The starting design was an antibody Fv modelled against a bacterial DUF1844 domain-containing protein. Its heavy chain (HC) lay across the target's helices, while its light chain (LC) reached over to a loop near the N-terminus. Every structure and binding outcome described here came from prediction, not experiment.

Target: MTDPKSAGANPGGTELPGIDFSTLVLSLATSAMVHMGLVPDPEGGAAEKNLALAHQTIDTLEMLHAKTRGNLSDDETKLLQSVLYELRMSYVKARESKPA

Starting design: VH: EVQLVESGAEVKKPGASVKVSCKASGYTFTDYYMHWVRQAPGQRLEWMGWIMVAIDIKKYSQKFQDRVTITRDTSASTAYMELSSLRSEDTAIYYCARDLEPTASLFAPGPFFYISYWGQGTLVTVSS VL: QSALTQPASVSGSPGQSITISCTGTSSDIGSGGHLSWFQQHPGKAPKLMLYDVSKRASGVSSRFSGSKSGNTASLTISGLQAEDEADYYCSSLDGSLRFVFGGGTKLTVL

In silico complex, binder last:
């Protein structure tokens, strides 16, 4: 049931949280984890692994790390670095679980 | 049914450390964030940190970041909070609490980062 | 990191409506930052009552409602009952993905 609202308002009466860099980082991290089969797909099905997409998502975060150099707060830097480290380690493990 | 069962009460001396455990059941442990929140007698709730259980990503309160360590053991469905260099003002009930919804991206339906299901609390007493 | 500001206490008579305020900043409540309300009876763990400003948690009476305007959120309890006597806390997420709680409001039902 949608609630009609003026133009530019959030539809359905639910206010979405404001976006920030840290939330974007966690969102991309979650996407990589879905592609690695570590958490469920939000659409409710069994997680479908796609290591190519996981790798691409990690590459996206690596690009953001490079492009934001010198422009992040200490909190943002620590989060991005820890996310990249953990995703890379998880990706290596996911690759190793397949026959070589 | 979601249950979070915490370890028993602890009595500690100043300068020691405490490690509180939180055993989860009734859901897939790795799908959710877990929080730790404490409450000193007669005081407000204080958030201490969260952990993304699946890949061990954490965020700590600025107040506690130098003394708190949050960990998990996915094979035991158990989260842990360790607080070091204890002082008398650390006397409090320590709660673990799970998010309302599974870990989700910004672009997925459903709310995340809403603290919902709470353990029973662990009393930690710090006294000489 | 700032705490959210709540009145220390509010009171009401059975059947009345009361409102508890929670004031933060543009970086937490004002940004739409994951506002929640918790009820805590003595000796018990907190219970989630409202999330996302106005959504009731499962099993929570429609007597509890929430709203937000700018940096101030409000919890309203209509048809006040004796069992509503408890401490109430608001919480919000700040821009660094850290949670902050209000100081709590003791609700007394006279």
């Amino acid at each position: 049931m949608t609630d009609p609202k003026s133009a530019g308002a959030n539809p359905g009466g639910t206010e979405l949280p404001g976006i920030d860099f840290s939330t974007l980082v966690l969102s991309l991290a979650t996407s990589a984890m879905v592609h690695m089969g570590l958490v469920p797909d939000p659409e409710g099905g069994a997680a479908e692994k796609n290591l190519a997409l996981a790798h691409q998502t990690i590459d996206t975060l690596e690009m953001l790390h490079a492009k934001t150099r010198g422009n992040l707060s200490d909190d943002e830097t620590k989060l991005l670095q820890s996310v990249l480290y953990e995703l890379r380690m998880s990706y290596v493990k996911a690759r190793e679980s397949k026959p070589a | 049914e979601v249950q979070l069962v915490e370890s028993g009460a602890e009595v500690k001396k100043p300068g020691a450390s405490v490690k509180v455990s939180c055993k989860a059941s009734g859901y897939t442990f790795t799908d959710y964030y877990m929080h730790w929140v404490r409450q000193a007698p007669g005081q407000r709730l204080e958030w201490m940190g969260w952990i993304m259980v699946a890949i061990d990503i954490k965020k700590y309160s600025q107040k506690f970041q130098d003394r708190v360590t949050i960990t998990r053991d996915t094979s035991a469905s158990t989260a842990y909070m360790e607080l070091s260099s204890l002082r008398s003002e650390d006397t409090a009930i320590y709660y673990c609490a799970r998010d309302l919804e599974p870990t989700a991206s910004l672009f997925a339906p459903g709310p995340f980062f809403y603290i919902s299901y709470w353990g029973q609390g662990t009393l930690v007493t710090v006294s000489s | 990191q700032s705490a959210l500001t709540q009145p220390a206490s509010v009171s009401g008579s059975p059947g009345q409506s009361i409102t508890i305020s929670c004031t933060g900043t543009s970086s937490d409540i004002g940004s739409g930052g994951h506002l929640s309300w918790f009820q805590q009876h003595p000796g018990k763990a907190p219970k989630l009552m409202l999330y996302d400003v106005s959504k009731r948690a499962s099993g929570v009476s429609s007597r509890f409602s929430g709203s937000k305007s700018g940096n101030t959120a409000s919890l309203t309890i209509s048809g006040l009952q004796a069992e509503d006597e408890a401490d109430y806390y608001c919480s919000s997420l700040d821009g660094s993905l850290r949670f902050v709680f209000g100081g709590g409001t003791k609700l007394t039902v006279l």

Residues are numbered sequentially along each chain, and those without an HC or LC label belong to the target. In CDR-H2, HC Trp50 rested on Leu26, and HC Met52, Ile55 and Ile57 covered a largely greasy patch around Met33, Val83 and Leu87. CDR-H3 ran along Thr23 to Thr30. At the edges, LC Lys68 and LC Arg98 formed salt bridges with Glu15 and Asp75.

The first variant was HC Thr103Ile/LC Ser31Leu/LC Leu97Phe. The threonine had sat against Thr30, the serine had made a backbone hydrogen bond with Gly18, and the leucine had touched Ser22 and Leu26. Predicted binding was weaker. HC Ile103 met Val39 instead, LC Leu31 kept the backbone bond, and LC Phe97 added Thr23. The contacts do not explain the loss.

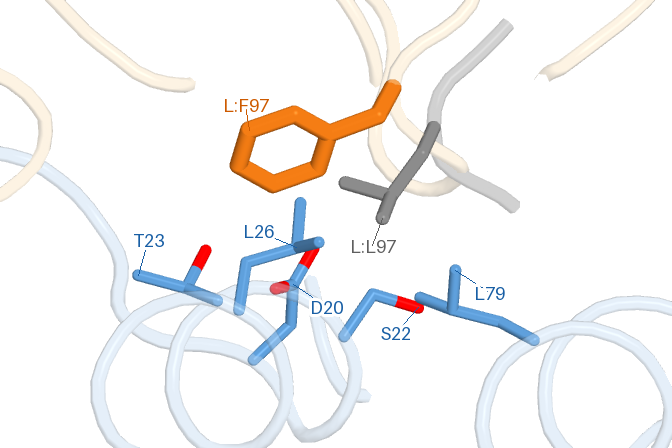
LC Leu97Phe near Ser22, Thr23 and Leu26, with the old side chain gray, the new one orange and target residues blue. Only one of the repeated predictions is pictured each time, with dashes for its possible hydrogen bonds; a bond that most other predictions lack is treated as absent in the text.

Next came HC Ile55His/LC Gly95Asp/LC Leu97Ala. HC Ile55 had packed against Met33, Glu86 and Leu87, while in CDR-L3 the glycine had grazed Asp20 and the leucine had covered Ser22 and Leu26. The variant came out far behind in the prediction, with no reliable placement on the target. Lost hydrophobic packing or a new acid near Asp20 could each have contributed.

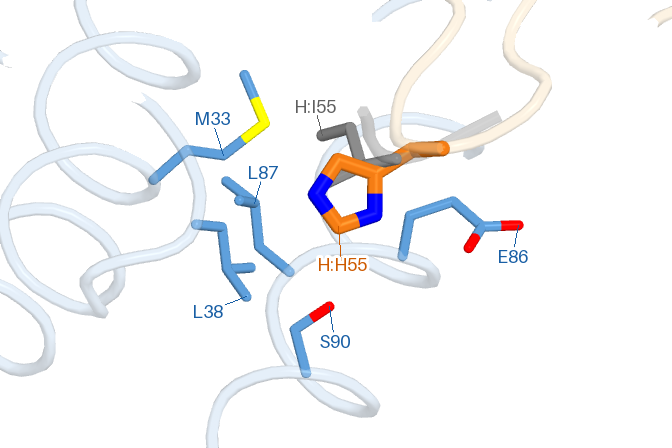
HC Ile55His beside Met33, Glu86 and Leu87.

HC Ile55Asn changed only the residue facing Met33, Glu86 and Leu87. By the model, it was far less likely to bind, and no dependable pose emerged. Asparagine is close to isoleucine in size but polar, which suggests that this spot needs a hydrophobic side chain.

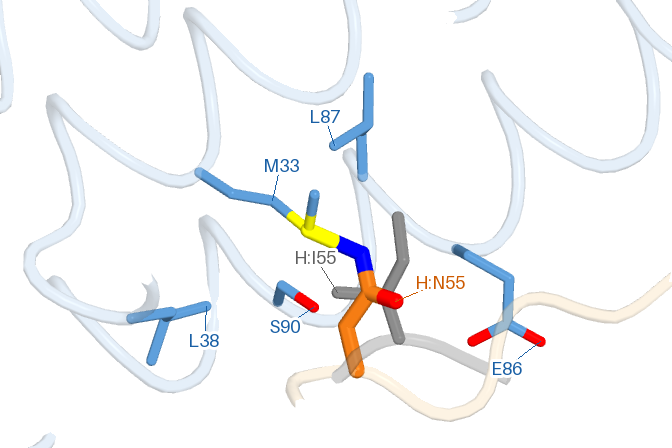
HC Ile55Asn with Met33, Leu38, Glu86 and Leu87.

HC Ile55Glu/HC Ala104Ile/LC Gly32Asp replaced that isoleucine along with two small residues that had brushed Thr30 and Pro17, respectively. The predicted effect was strongly negative, and the model could not settle on a complex. A glutamate would bring charge to the greasy patch and might repel Glu86, though the other mutations may share the blame.

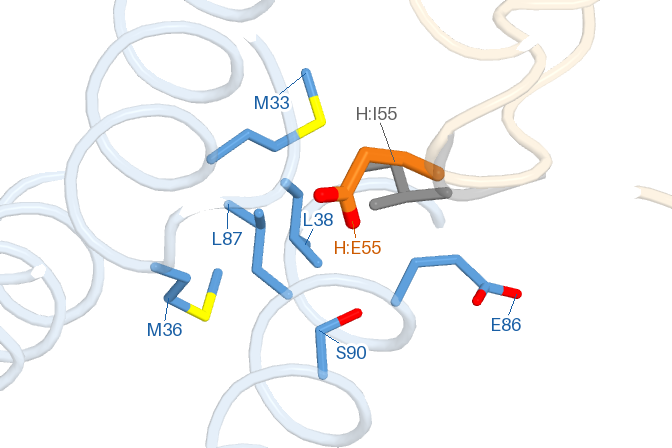
HC Ile55Glu near Met33, Glu86 and Leu87, with the variant laid onto the earlier design's pose.

In CDR-H1, HC Asp31Tyr replaced a side chain that had leaned on Pro40. Predicted binding was essentially unchanged, so the starting sequence remained the working design. The tyrosine reached both Val39 and Pro40, but extra coverage of this loop apparently counted for little by itself.

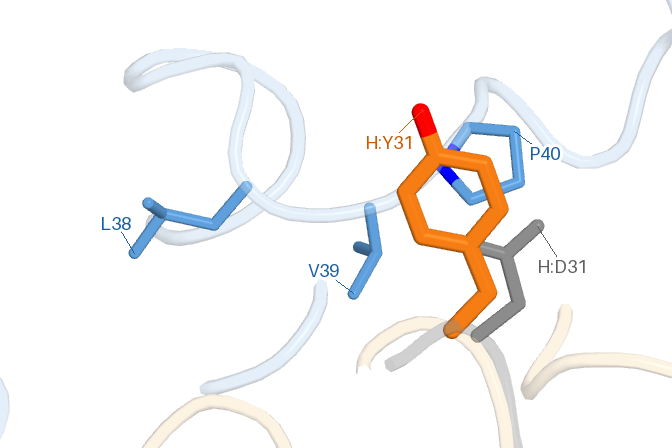
HC Asp31Tyr next to Leu38, Val39 and Pro40.

In HC Met52Leu/Ala104Gly/Phe107Tyr, the original residues had packed on Met33, grazed Thr30 and grazed Ser27, in that order. This was a predicted gain, and it became the working design. The pose shifted: HC Leu52 kept Met33, HC Gly104 lightly touched Thr30 and Pro42, and HC Tyr107 had no consistent partner. HC Leu106 lost its backbone hydrogen bond to Ser27, which now bonded to HC Gly110. Glycine's flexibility may have helped CDR-H3 resettle, but no single mutation can be credited.

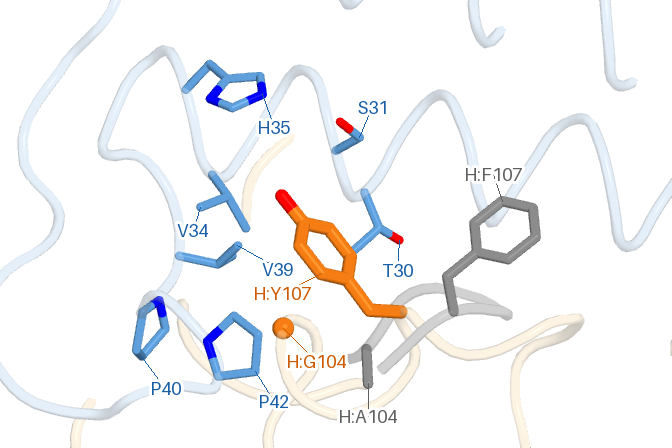
HC Phe107Tyr and Ala104Gly near Thr30, Ser31, Val34 and Pro42.

HC Asp31Ser/Ser105Phe/Gly110Ala altered the contact with Pro40, a glancing contact with Pro42 and the glycine bonded to Ser27. Predicted binding was much weaker. In a shifted pose, HC Ser31 only skimmed Val39 and Pro40, HC Phe105 packed against Ser31 and Pro42, and HC Ala110 ended up near Pro17 to Ile19 without the Ser27 bond. HC Thr103 also left Val39, and LC Leu97 left Leu26. The added bulk may have pushed CDR-H3 out of place.

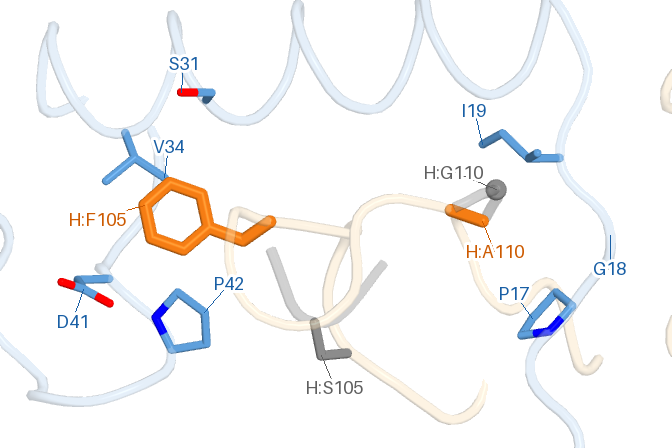
HC Ser105Phe and Gly110Ala with Pro17, Gly18, Ser31 and Pro42, the old binder laid onto the new pose.

HC Ile55Asn/Ile57Trp/Ser105Trp changed the isoleucine on Met33, Glu86 and Leu87, its neighbor on Ser82, Val83 and Glu86, and the serine near Pro42. It fell far behind in the prediction and yielded no trustworthy pose. HC Ile55Asn alone had done the same, so little can be learned about either tryptophan.

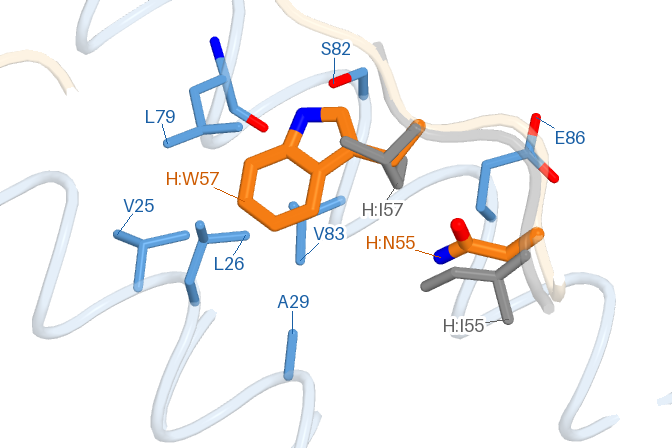
HC Ile57Trp and Ile55Asn near Leu26, Ser82, Val83 and Glu86, with the variant laid onto the earlier design's pose.

HC Pro111Arg replaced a CDR-H3 proline that had rested on Leu26. The predicted effect was positive, and the mutation joined the working design. The arginine itself only brushed Pro42, but HC Tyr107 gained packing against Ser27. The benefit was probably indirect, perhaps because removing proline's rigid ring let the loop fit the helix better.

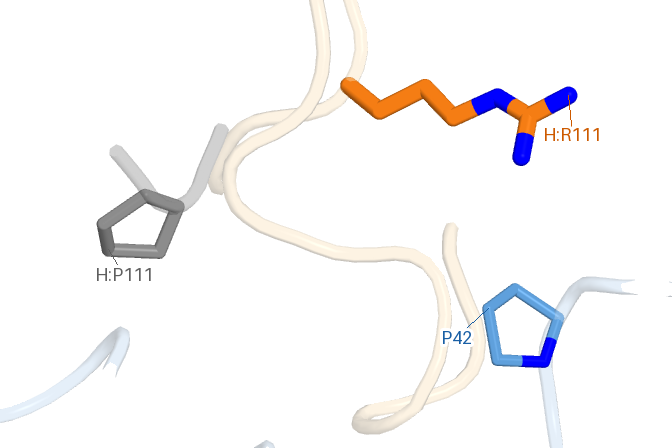
HC Pro111Arg and Pro42, with the old binder laid onto the new pose.

The following variant was HC Trp50Leu/Ile57Leu/Gly104Ser. The tryptophan had covered Leu26, the isoleucine had met Ser82, Val83 and Glu86, and the glycine had lain loosely among Thr30, Val34 and the Val39 to Pro42 loop. The result was a large predicted loss. HC Leu50 had no stable contact, HC Leu57 gave up Glu86, HC Ile55 lost Leu87, and the Glu15 salt bridge disappeared. New hydrogen bonds, including one from HC Ser104 to the Pro40 backbone, did not compensate. Leucine may be too short to replace the tryptophan, although that change was not tested alone.

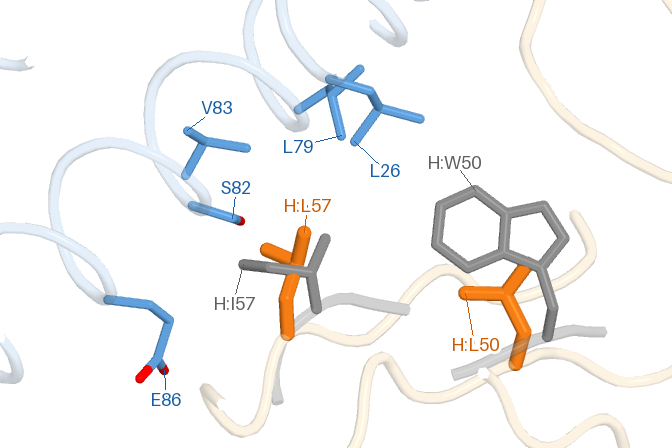
HC Ile57Leu and Trp50Leu near Leu26, Ser82, Val83 and Glu86.

HC Gly104Tyr/HC Tyr107Ser/LC His34Ile changed the same loosely held glycine, the tyrosine on Ser27 and Thr30, and the histidine on Pro17. The model judged it less likely to bind. As the pose moved, HC Tyr104 packed on Thr23 and made a backbone hydrogen bond to Thr30, and HC Ser107 bonded to Glu43. LC Ile34 found no lasting partner, however, and the Glu15 salt bridge broke. Loosening the light chain's hold on the N-terminal loop may have outweighed the new contacts.

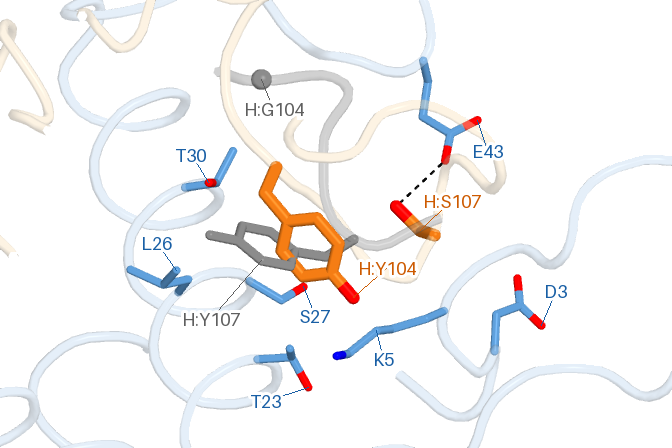
HC Gly104Tyr and Tyr107Ser with Thr23, Ser27, Thr30 and Glu43, the old binder laid onto the new pose.

LC Asp52Gln altered a CDR-L2 residue that had scarcely reached Thr14. It came out behind in the prediction. The glutamine skimmed Thr14 and Glu15, and LC Ser96 gained a hydrogen bond to Asp75, but HC Tyr107 left Ser27 and Thr30, and HC Phe112 left Pro17. The aspartate may have been helping to position CDR-H3.

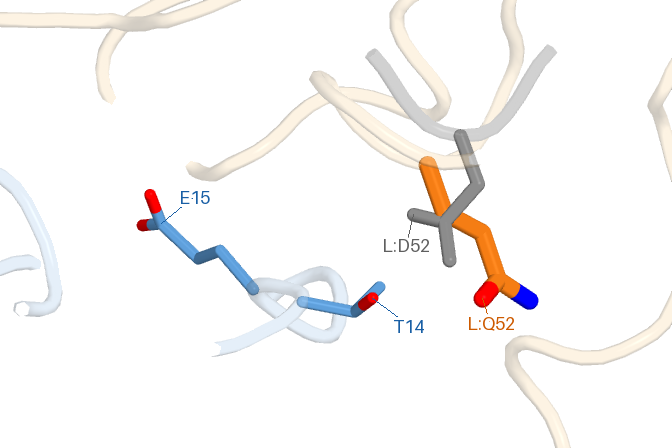
LC Asp52Gln beside Thr14 and Glu15.

HC Asp31Asn/Phe112Ala/Phe113Ser replaced the aspartate on Pro40 and two phenylalanines, one against Pro17 and the other just touching Leu26. Predicted binding weakened. HC Asn31 kept Pro40, but neither small replacement held on to the target. HC Arg111 gained a hydrogen bond to Thr23, while HC Tyr107 lost Ser27 and Thr30. The rings plausibly supplied both hydrophobic contact and support for the loop.

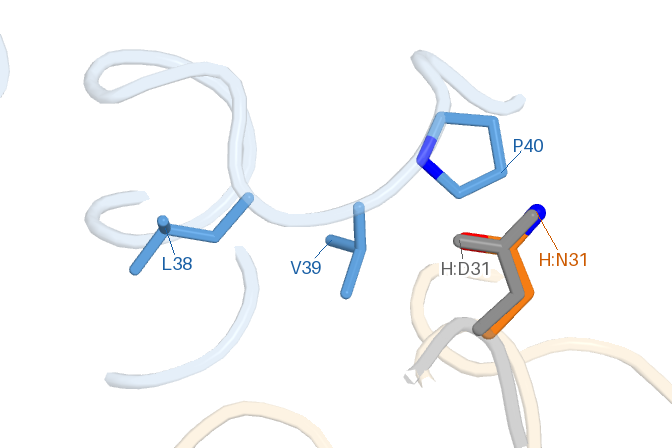
HC Asp31Asn near Leu38, Val39 and Pro40.

HC Ala54Leu enlarged a CDR-H2 residue in light contact with Met33, Leu38 and Val39. The predicted effect was negative, even though the leucine packed against Met33 and Leu38. These contacts offer no clear reason, although the space may simply suit a small residue.

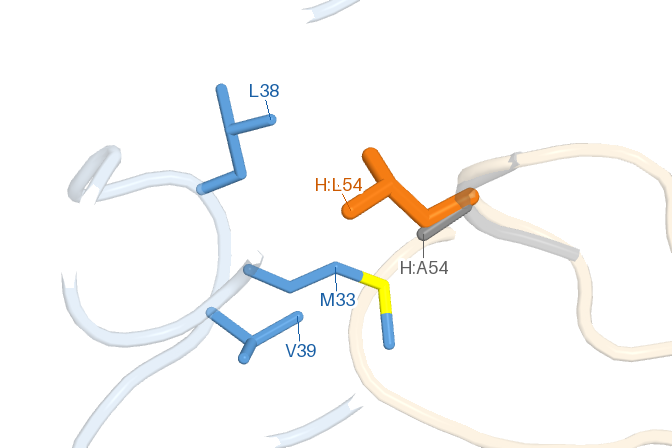
HC Ala54Leu with Met33, Leu38 and Val39.

HC Asp31Tyr/HC Ile57Val/LC Ser96Asn changed the aspartate on Pro40, the isoleucine on Ser82, Val83 and Glu86, and a serine grazing Asp75. Predicted binding was stronger, making this the working design. HC Tyr31 covered Val39 and Pro40, HC Val57 kept Val83 and Glu86 but released Ser82, and LC Asn96 still only grazed Asp75. The tyrosine alone had been neutral in the starting design, so the gain may reflect the other mutations or the changed background.

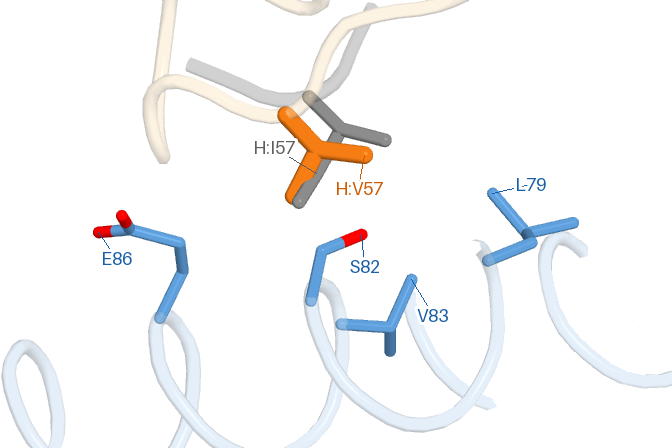
HC Ile57Val near Ser82, Val83 and Glu86.

That design was the best overall, far ahead of the start in the prediction and with a confidently modelled interface. It carried HC Asp31Tyr/Met52Leu/Ile57Val/Ala104Gly/Phe107Tyr/Pro111Arg and LC Ser96Asn.

Final design: VH: EVQLVESGAEVKKPGASVKVSCKASGYTFTYYYMHWVRQAPGQRLEWMGWILVAIDVKKYSQKFQDRVTITRDTSASTAYMELSSLRSEDTAIYYCARDLEPTGSLYAPGRFFYISYWGQGTLVTVSS VL: QSALTQPASVSGSPGQSITISCTGTSSDIGSGGHLSWFQQHPGKAPKLMLYDVSKRASGVSSRFSGSKSGNTASLTISGLQAEDEADYYCSSLDGNLRFVFGGGTKLTVL

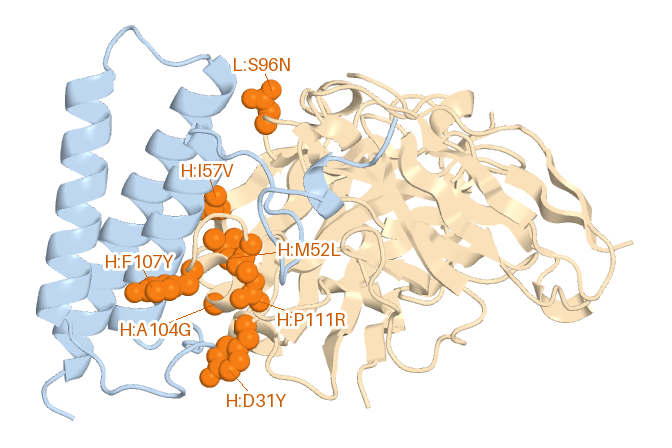
The final complex, with the target pale blue, the binder pale orange and side chains that differ from the start as orange spheres.

Against this target, the predictions favor a hydrophobic CDR-H2. The clearest case was HC Ile55 on Met33 and Leu87, flanked by leucine at HC 52 and a compact, branched side chain at HC 57. The best model also covered Leu26 with HC Trp50, HC Phe113 and LC Leu97, and placed the rings of HC Tyr107 on Thr30 and Ser31, HC Phe112 and LC His34 on Pro17, and HC Tyr31 on Val39 and Pro40. Basic residues suited the acidic edges, with LC Lys68 at Glu15 and both HC Lys59 and LC Arg98 at Asp75.

The predictions also favor arginine over proline at HC 111, alanine over leucine at HC 54, and aspartate over glutamine at LC 52. On the weaker evidence of combined mutations, they argue against adding bulk at HC 104, 105 and 110 or shrinking the aromatic residues. Above all, they disfavor a polar side chain at HC 55.